# Side-chain replacements in a minibinder for a DUF86 protein

A methionine on a helix, touched by several side chains of the starting minibinder, is the landmark of this site on a DUF86 domain-containing protein from candidate phyla bacteria. Nothing here is measured in the laboratory: structures and binding effects alike are computed predictions.

Target: MRVYFLEHIIESIEYIEENIGDATENDFYDDVPMQDAAIRRLQVIGEAVKNLPYEYREQHAEIEWRKASGMRDVIVHEYFTIDLQLVWNVIKNELPRFKNKLEELLRQ

Starting binder: SDEARRELYELVDIADDAVSQRDPKRFRRAVERVVELLEENPELGSDAWSIYIILVALYLKLVSGSGSRRRRRR

In silico complex, binder last:
Amino acid sequence: MRVYFLEHIIESIEYIEENIGDATENDFYDDVPMQDAAIRRLQVIGEAVKNLPYEYREQHAEIEWRKASGMRDVIVHEYFTIDLQLVWNVIKNELPRFKNKLEELLRQ
Amino acid sequence: SDEARRELYELVDIADDAVSQRDPKRFRRAVERVVELLEENPELGSDAWSIYIILVALYLKLVSGSGSRRRRRR
Repeated sequence: MRVYFLEHIIESIEYIEENIGDATENDFYDDVPMQDAAIRRLQVIGEAVKNLPYEYREQHAEIEWRKASGMRDVIVHEYFTIDLQLVWNVIKNELPRFKNKLEELLRQ
Repeated sequence: SDEARRELYELVDIADDAVSQRDPKRFRRAVERVVELLEENPELGSDAWSIYIILVALYLKLVSGSGSRRRRRR
């Protein structure tokens, strides 16, 4: 059961990576279908992470004030506008780190 | 602390409900409180990665649910 949750999230992250492929940041900004696919998959990932067993959420912290700062980025936009830079940063910087953590948990 | 951790996950639930109710102000307040808790309780940083991903996903759900699908690079 636990392994299933981790594998599901990893597969979802890899789906986004395949969708992006070799695209540059500017390619992403100009490609609405690519943006839509990534955004939809991020919502799937968020739901899956919400369902992770509690013990997986506690296990691996590098305590980083940077993460608290990153959460403020989520609230910056008071208008109903999708922040593509935020989406791109999550895809290129945060998801790979998260995937590495999940893969590490699978090796335990 | 266990109390702070419990409040953290309650705030995530509040944020989720705010998205379901299309209440961006309530969502923002919940996120602001999450940030405050993490700053006051550094030991909760272990949860921060998962919480960040969840909150980004909720933000995208909230914005995608609006009538306007505006996008910006910055």

Each mutant is built on the running best and compared with it. Replaced residues and numbered helices belong to the binder, and the residues they touch belong to the target.

1. What comes of methionine in place of Glu43, glutamate in place of Tyr52 and histidine in place of Arg71? In helix 3, Glu43 has no steady partner, while Tyr52 lies against Gly70, Met71, Val74, Val90 and Glu94. Arg71, in helix 4, pairs with Asp36. Prediction: Computed binding goes down. Glu52 puts negative charge beside the target's Glu94, and His71 loses the salt bridge. Either could be responsible.

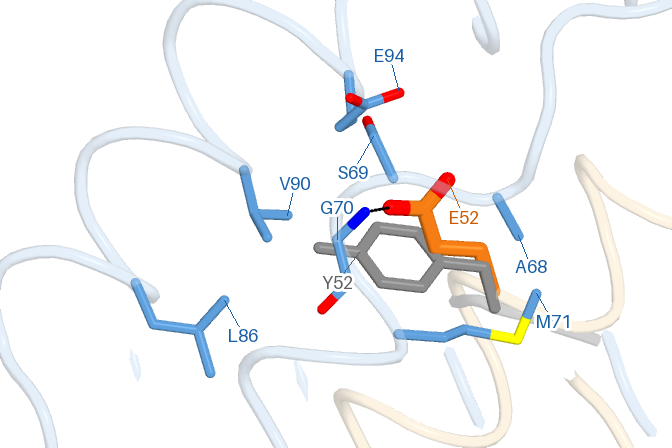
Glutamate in place of Tyr52 near target Gly70, Met71 and Glu94, with the old side chain gray, the new orange and the target blue. Only one of the repeated predictions is pictured each time, with dashes for its possible hydrogen bonds; the text counts only contacts that most of the models share.

2. How does the binder fare with tryptophan in place of Tyr9, tyrosine in place of Asp47 and arginine in place of Ala48? Tyr9, in helix 1, rests on Arg57. In helix 3, Asp47 grazes Arg57 and Glu58, and Ala48 grazes Met71. Prediction: The set is predicted to improve binding and becomes the running best. Trp9 keeps Arg57, Tyr47 lies against Arg57 and hydrogen-bonds to Glu58, and Arg48 reaches Trp65. The larger side chains probably fill unused space.

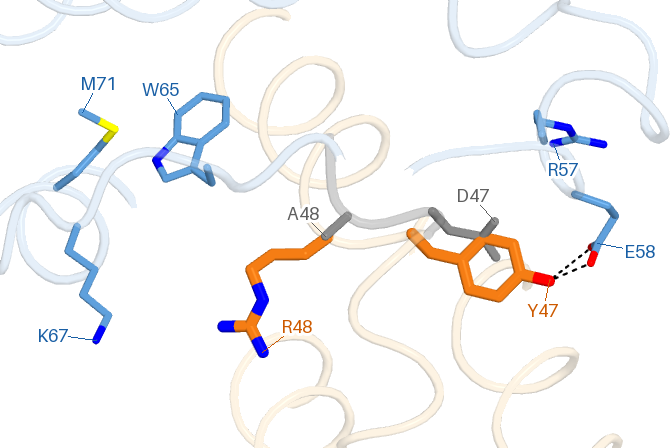
Tyrosine in place of Asp47 and arginine in place of Ala48, with target Arg57, Glu58 and Trp65.

3. What follows from lysine in place of Leu60, valine in place of Arg72 and tyrosine in place of Arg73? Leu60, in helix 3, touches Ile39 and Leu42. In helix 4, Arg72 pairs with Glu78 and Arg73 meets Tyr29. Prediction: Computed binding falls sharply, and no reliable complex emerges. Placing lysine's charge against hydrophobic residues is a plausible cause.

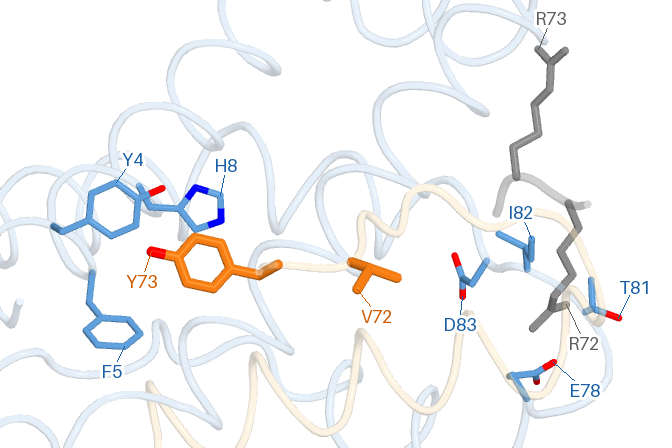
Valine in place of Arg72 and tyrosine in place of Arg73, overlaid on the earlier pose near target Glu78, Thr81 and Ile82.

4. What happens in helix 3 with alanine in place of Gly45, methionine in place of Trp49 and arginine in place of Tyr52? Gly45 has no steady partner, Trp49 touches Ile63, Trp65, Glu94 and Phe98, and Tyr52 now rests on Trp65. Prediction: This mutant is predicted to strengthen binding and is carried forward. The pose shifts, Met49 meets Trp65, Arg97 and Phe98, and Ala45 stays free. Arg52 forms salt bridges with Asp73 and Glu94, suggesting that positive charge suits this acidic spot.

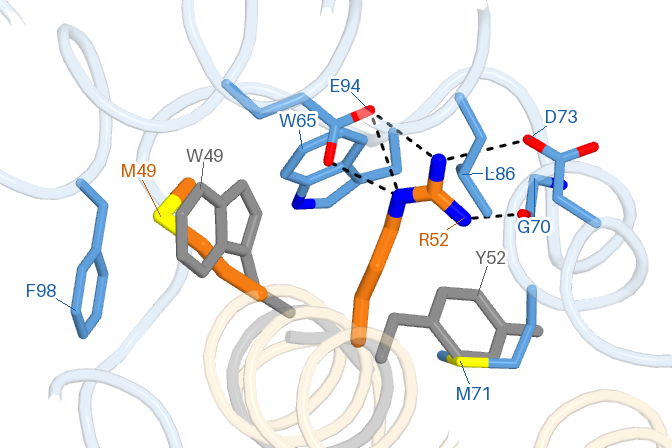
Arginine in place of Tyr52 and methionine in place of Trp49, with target Trp65, Asp73, Glu94 and Phe98.

5. What about isoleucine in place of Val31 and aspartate in place of Glu32, in helix 2? Both old residues touch Ile75, and Val31 also meets Val74. Prediction: Computed binding holds about level, so the running best stays. Ile31 adds Met71, and Asp32 pairs with the target's Arg72 while the binder's Glu39 loses that partner. Gains and losses may cancel.

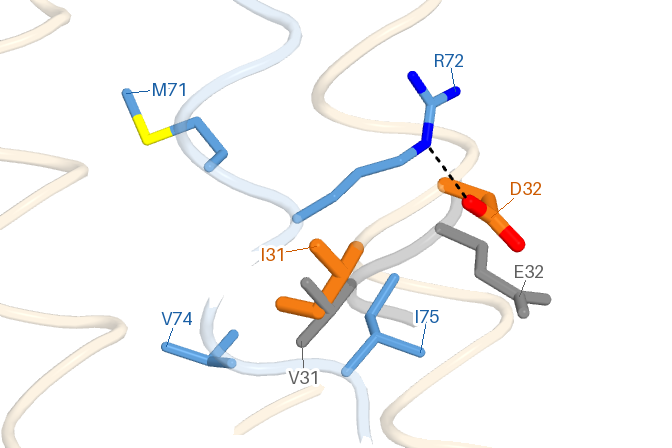
Isoleucine in place of Val31 and aspartate in place of Glu32, with target Met71, Arg72, Val74 and Ile75.

6. What results from threonine in place of Ser64 and tyrosine in place of Arg69? Ser64, in helix 3, brushes Gln43, and Arg69, in helix 4, pairs with Asp36. Prediction: The pair is predicted to boost binding, and both are kept. Thr64 makes only light contact, while Tyr69 settles against Phe80 and Ile82. Covering this hydrophobic loop may outweigh the lost salt bridge.

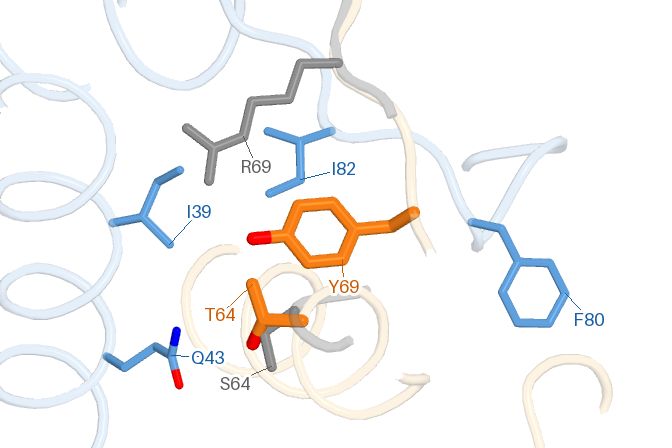
Tyrosine in place of Arg69 and threonine in place of Ser64, with the old binder overlaid on the new pose near target Gln43, Phe80 and Ile82.

7. How about asparagine in place of Glu40 and glutamate in place of Ser68? Glu40, in helix 2, has no steady partner, and Ser68, in helix 4, skims Phe80. Prediction: Computed binding is essentially unchanged, and neither is kept. The likely reason is that neither new side chain engages the target steadily.

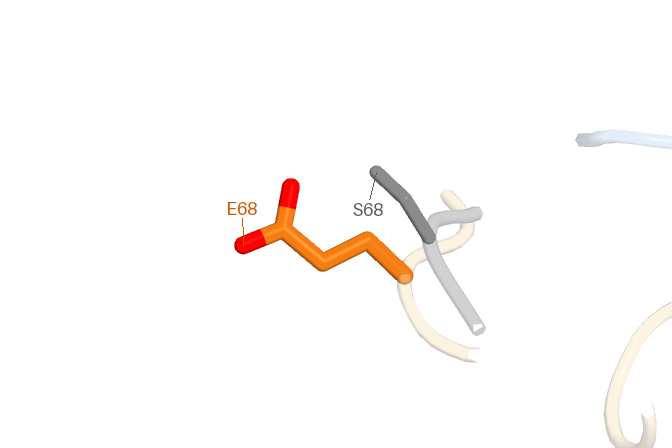
Glutamate in place of Ser68, with no target residue near enough to draw.

8. What comes of glycine in place of Ala57, proline in place of Gly67 and glutamate in place of Ser68? Ala57, in helix 3, grazes Leu42, Gln43 and Gly46. In helix 4, Gly67 is free and Ser68 skims Phe80. Prediction: Computed binding goes up, giving a new running best. Glu68 now rests on Phe80, and the binder's Arg48 gains Ala68, Met71 and the backbone of Arg66. Gly57 and Pro67 add no contacts. Since Glu68 brought no gain in mutant 7, they may act by adjusting the backbone.

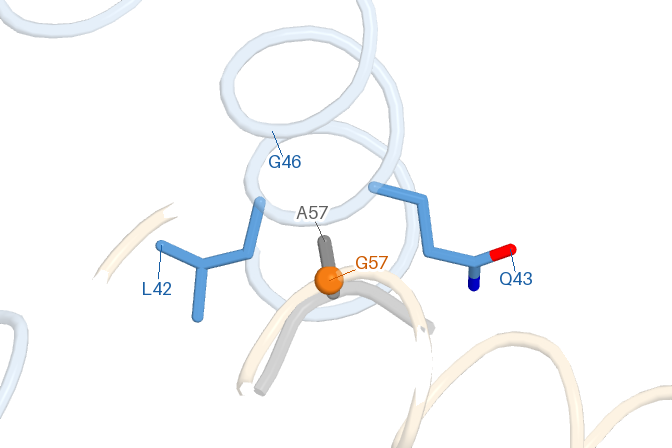
Glycine in place of Ala57, with target Leu42, Gln43 and Gly46.

9. What follows from tyrosine in place of Met49, asparagine in place of Arg52 and alanine in place of Arg73? In helix 3, Met49 touches Trp65, Arg97 and Phe98, among others, and Arg52 pairs with Asp73 and Glu94. Arg73, in helix 4, pairs with Asp36. Prediction: These replacements are predicted to weaken binding and are dropped. Tyr49 keeps similar neighbors, but Asn52 and Ala73 give up the salt bridges, which probably explains the decline.

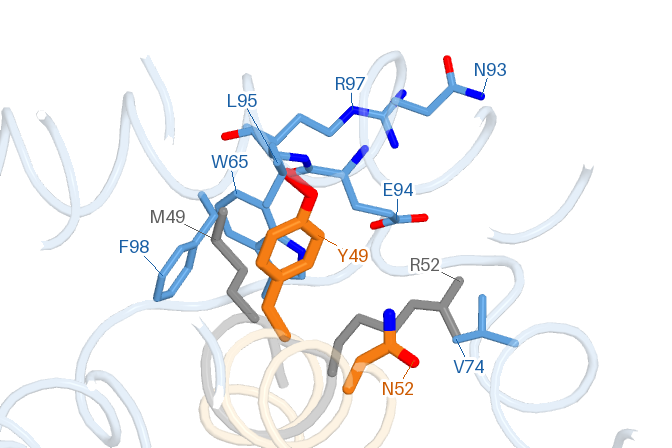
Tyrosine in place of Met49 and asparagine in place of Arg52, with target Trp65, Val74, Glu94 and Phe98.

10. How does helix 2 fare with methionine in place of Arg28 and histidine in place of Glu32? Arg28 lies against Ile75 and Tyr79 and hydrogen-bonds to the backbone of Val76 and His77. Glu32 pairs with Arg72 and touches Ile75. Prediction: The mutant is predicted to impair binding and is set aside. Met28 touches only Val76, and His32 loses steady contact. The polar links to this region appear to matter.

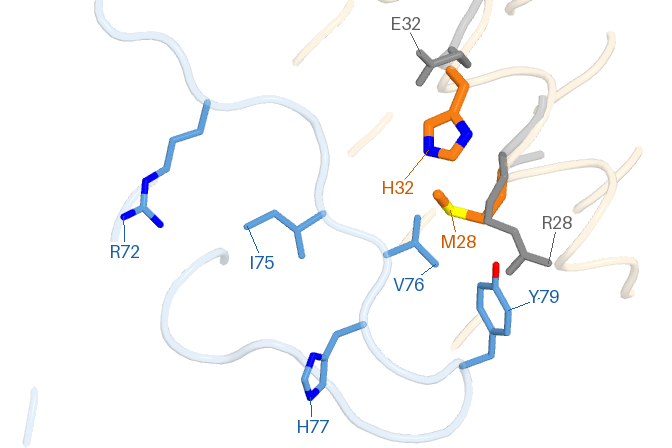
Methionine in place of Arg28 and histidine in place of Glu32, with target Arg72, Val76, His77 and Tyr79.

11. What happens with isoleucine in place of Phe27, leucine in place of Arg28 and valine in place of Thr64? In helix 2, Phe27 meets Val74 and Tyr79, and Arg28 holds the loop from Ile75 to Tyr79. Thr64, in helix 3, hydrogen-bonds to Gln43. Prediction: Computed binding goes far down. The pose shifts, with Ile27 on Ile75 and Leu28 on Arg72. Neither Leu28 nor Val64 has a side chain that can hydrogen-bond, which may loosen the fit.

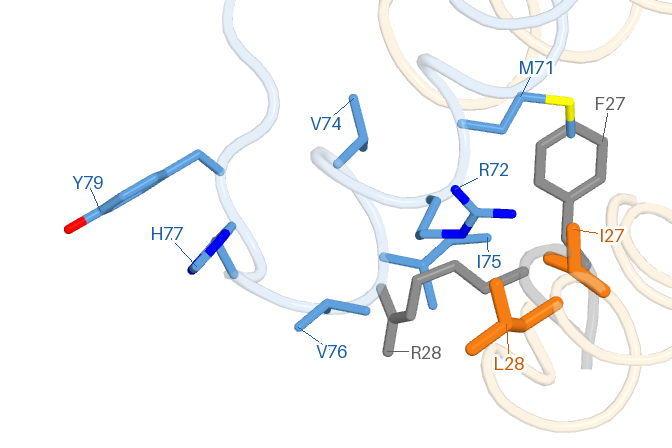
Leucine in place of Arg28 and isoleucine in place of Phe27, with target Arg72, Val74, Ile75 and Tyr79.

12. What about isoleucine in place of Pro24, glutamine in place of Leu55 and glutamine in place of Leu60? Pro24, in helix 2, rests on Tyr79. In helix 3, Leu55 grazes Met71 and Val74, and Leu60 touches Ile39, Leu42, Gln43 and Ile82. Prediction: The trio is predicted to diminish binding and is not kept. Ile24 meets Phe80, and Gln55 stays in light contact. Gln60 loses Ile82, and its polar amide probably suits this hydrophobic patch poorly.

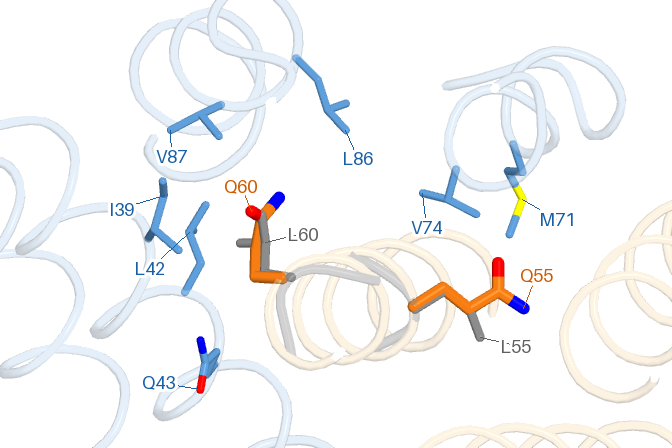
Glutamine in place of both Leu60 and Leu55, with target Ile39, Leu42, Gln43, Met71 and Val74.

13. What results from phenylalanine in place of Arg5 and aspartate in place of Val56? Arg5, in helix 1, touches Tyr54, and Val56, in helix 3, touches Leu86 and Val90. Prediction: The pair is predicted to weaken binding greatly. Phe5 retains Tyr54, but Asp56 loses its hydrophobic partners and sits near the like-charged Glu94, making it the likelier cause.

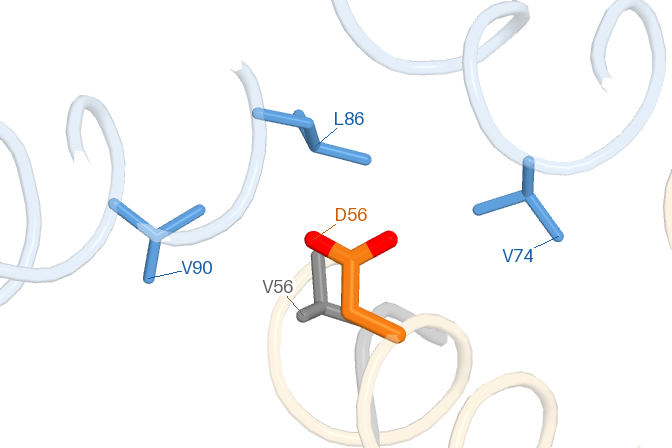
Aspartate in place of Val56, with target Val74, Leu86 and Val90.

14. What comes of asparagine in place of Arg5, tyrosine in place of Val35 and tryptophan in place of Leu55? Arg5 touches Tyr54, Val35 in helix 2 meets Met71 and Arg72, and Leu55 grazes Met71 and Val74. Prediction: Computed binding drops steeply. Asn5 loses contact, Tyr35 keeps only Met71, and Trp55 presses on Val74. The large rings may crowd this target helix.

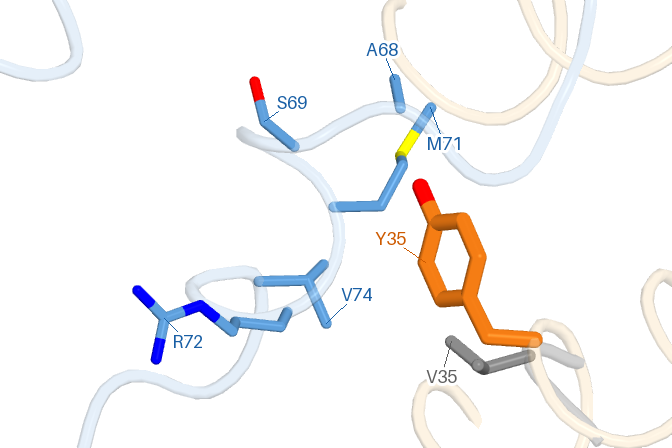
Tyrosine in place of Val35, with target Ala68, Met71, Arg72 and Val74.

15. How does helix 3 fare with leucine in place of Ser46, valine in place of Ile53 and asparagine in place of Leu60? Ser46 hydrogen-bonds to Glu58, Ile53 touches Ile45 and Phe98, and Leu60 covers the patch around Ile39 and Leu42. Prediction: The set is predicted to impair binding severely, leaving no dependable model of the complex. Losing a hydroxyl and hydrophobic bulk together could explain this.

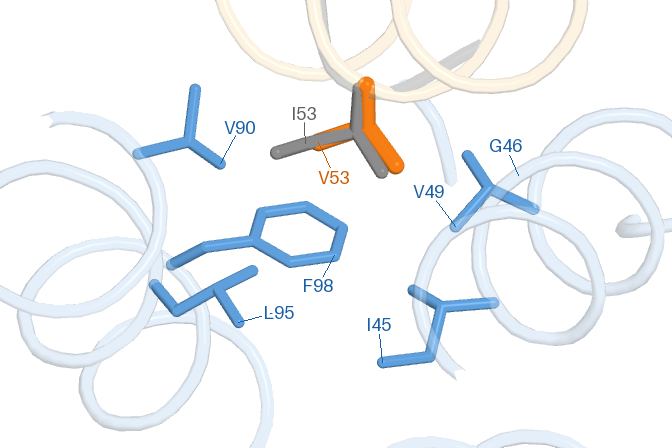
Valine in place of Ile53, overlaid on the earlier pose near target Ile45, Val49 and Phe98.

16. What follows from lysine in place of Val56, alanine in place of Leu60 and tryptophan in place of Leu62, all in helix 3? Val56 meets Leu86 and Val90, Leu60 covers Ile39 and Leu42, and Leu62 rests on Tyr79. Prediction: Computed binding goes down drastically, and the binder cannot be placed reliably. Lysine may bury a charge while alanine leaves a cavity.

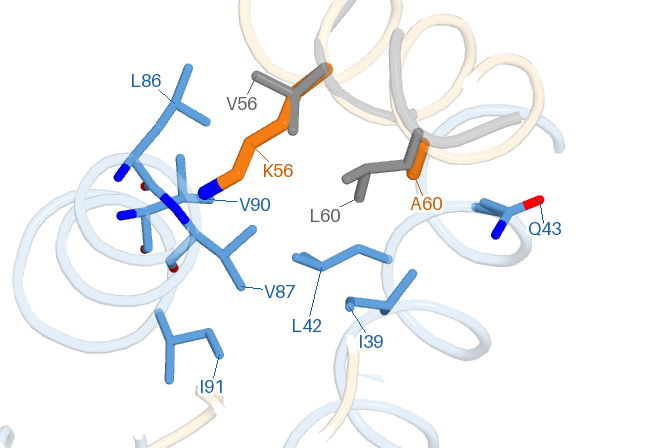
Lysine in place of Val56 and alanine in place of Leu60, overlaid on the earlier pose near target Ile39, Leu42, Leu86 and Val90.

17. What happens with alanine in place of Arg33, isoleucine in place of Arg48 and glutamine in place of Arg74? Arg33, in helix 2, and the terminal Arg74 have no steady partners. Arg48, in helix 3, touches Ala68 and Met71 and hydrogen-bonds to the backbone of Arg66. Prediction: Computed binding barely moves, and the running best stands. Ile48 touches the same residues without the hydrogen bond, suggesting that nonpolar contact suffices here.

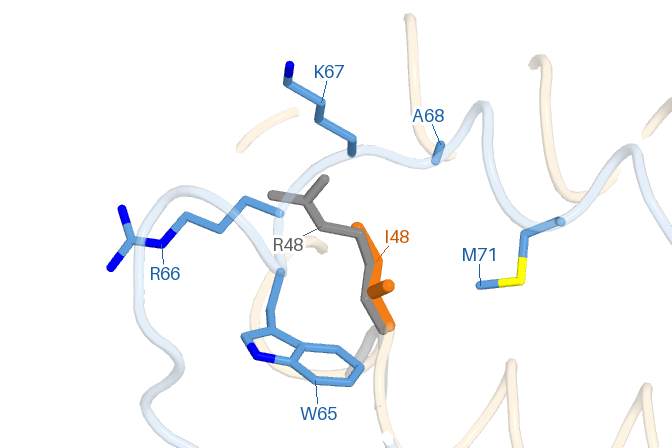
Isoleucine in place of Arg48, with target Arg66, Ala68 and Met71.

The best design overall is mutant 8, which includes the replacements from mutants 2, 4 and 6. It is predicted to bind far better than the start, with a confidently modelled interface.

Final binder: SDEARRELWELVDIADDAVSQRDPKRFRRAVERVVELLEENPELASYRMSIRIILVGLYLKLVTGSPEYRRRRR

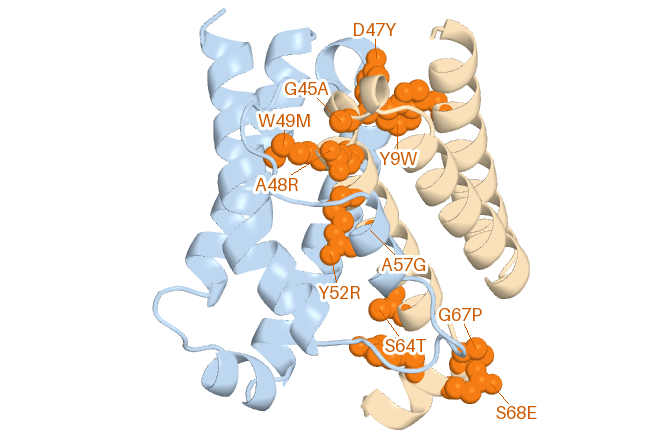
The final complex, with the target pale blue, the binder pale orange and side chains that differ from the start as orange spheres.

Because replacements came in groups, preferences at single positions remain inferences. The predictions favor aliphatic side chains along binder helix 3: Ile53 against target Ile45 and Phe98, Val56 against Leu86 and Val90, and Leu60 against Ile39 and Leu42. Around this core, they favor binder Arg52 between the target's Asp73 and Glu94, and binder Arg28 along the backbone of Val76 and His77. Aromatic rings appear to suit binder position 47, by target Arg57 and Glu58, and position 69, by Phe80 and Ile82. Position 48 accepts arginine or isoleucine. The predictions argue against charged or polar residues at binder positions 56 and 60, shrinking Leu60, removing the positive charge at 52, and adding large rings together at 35 and 55 beside the target's Met71.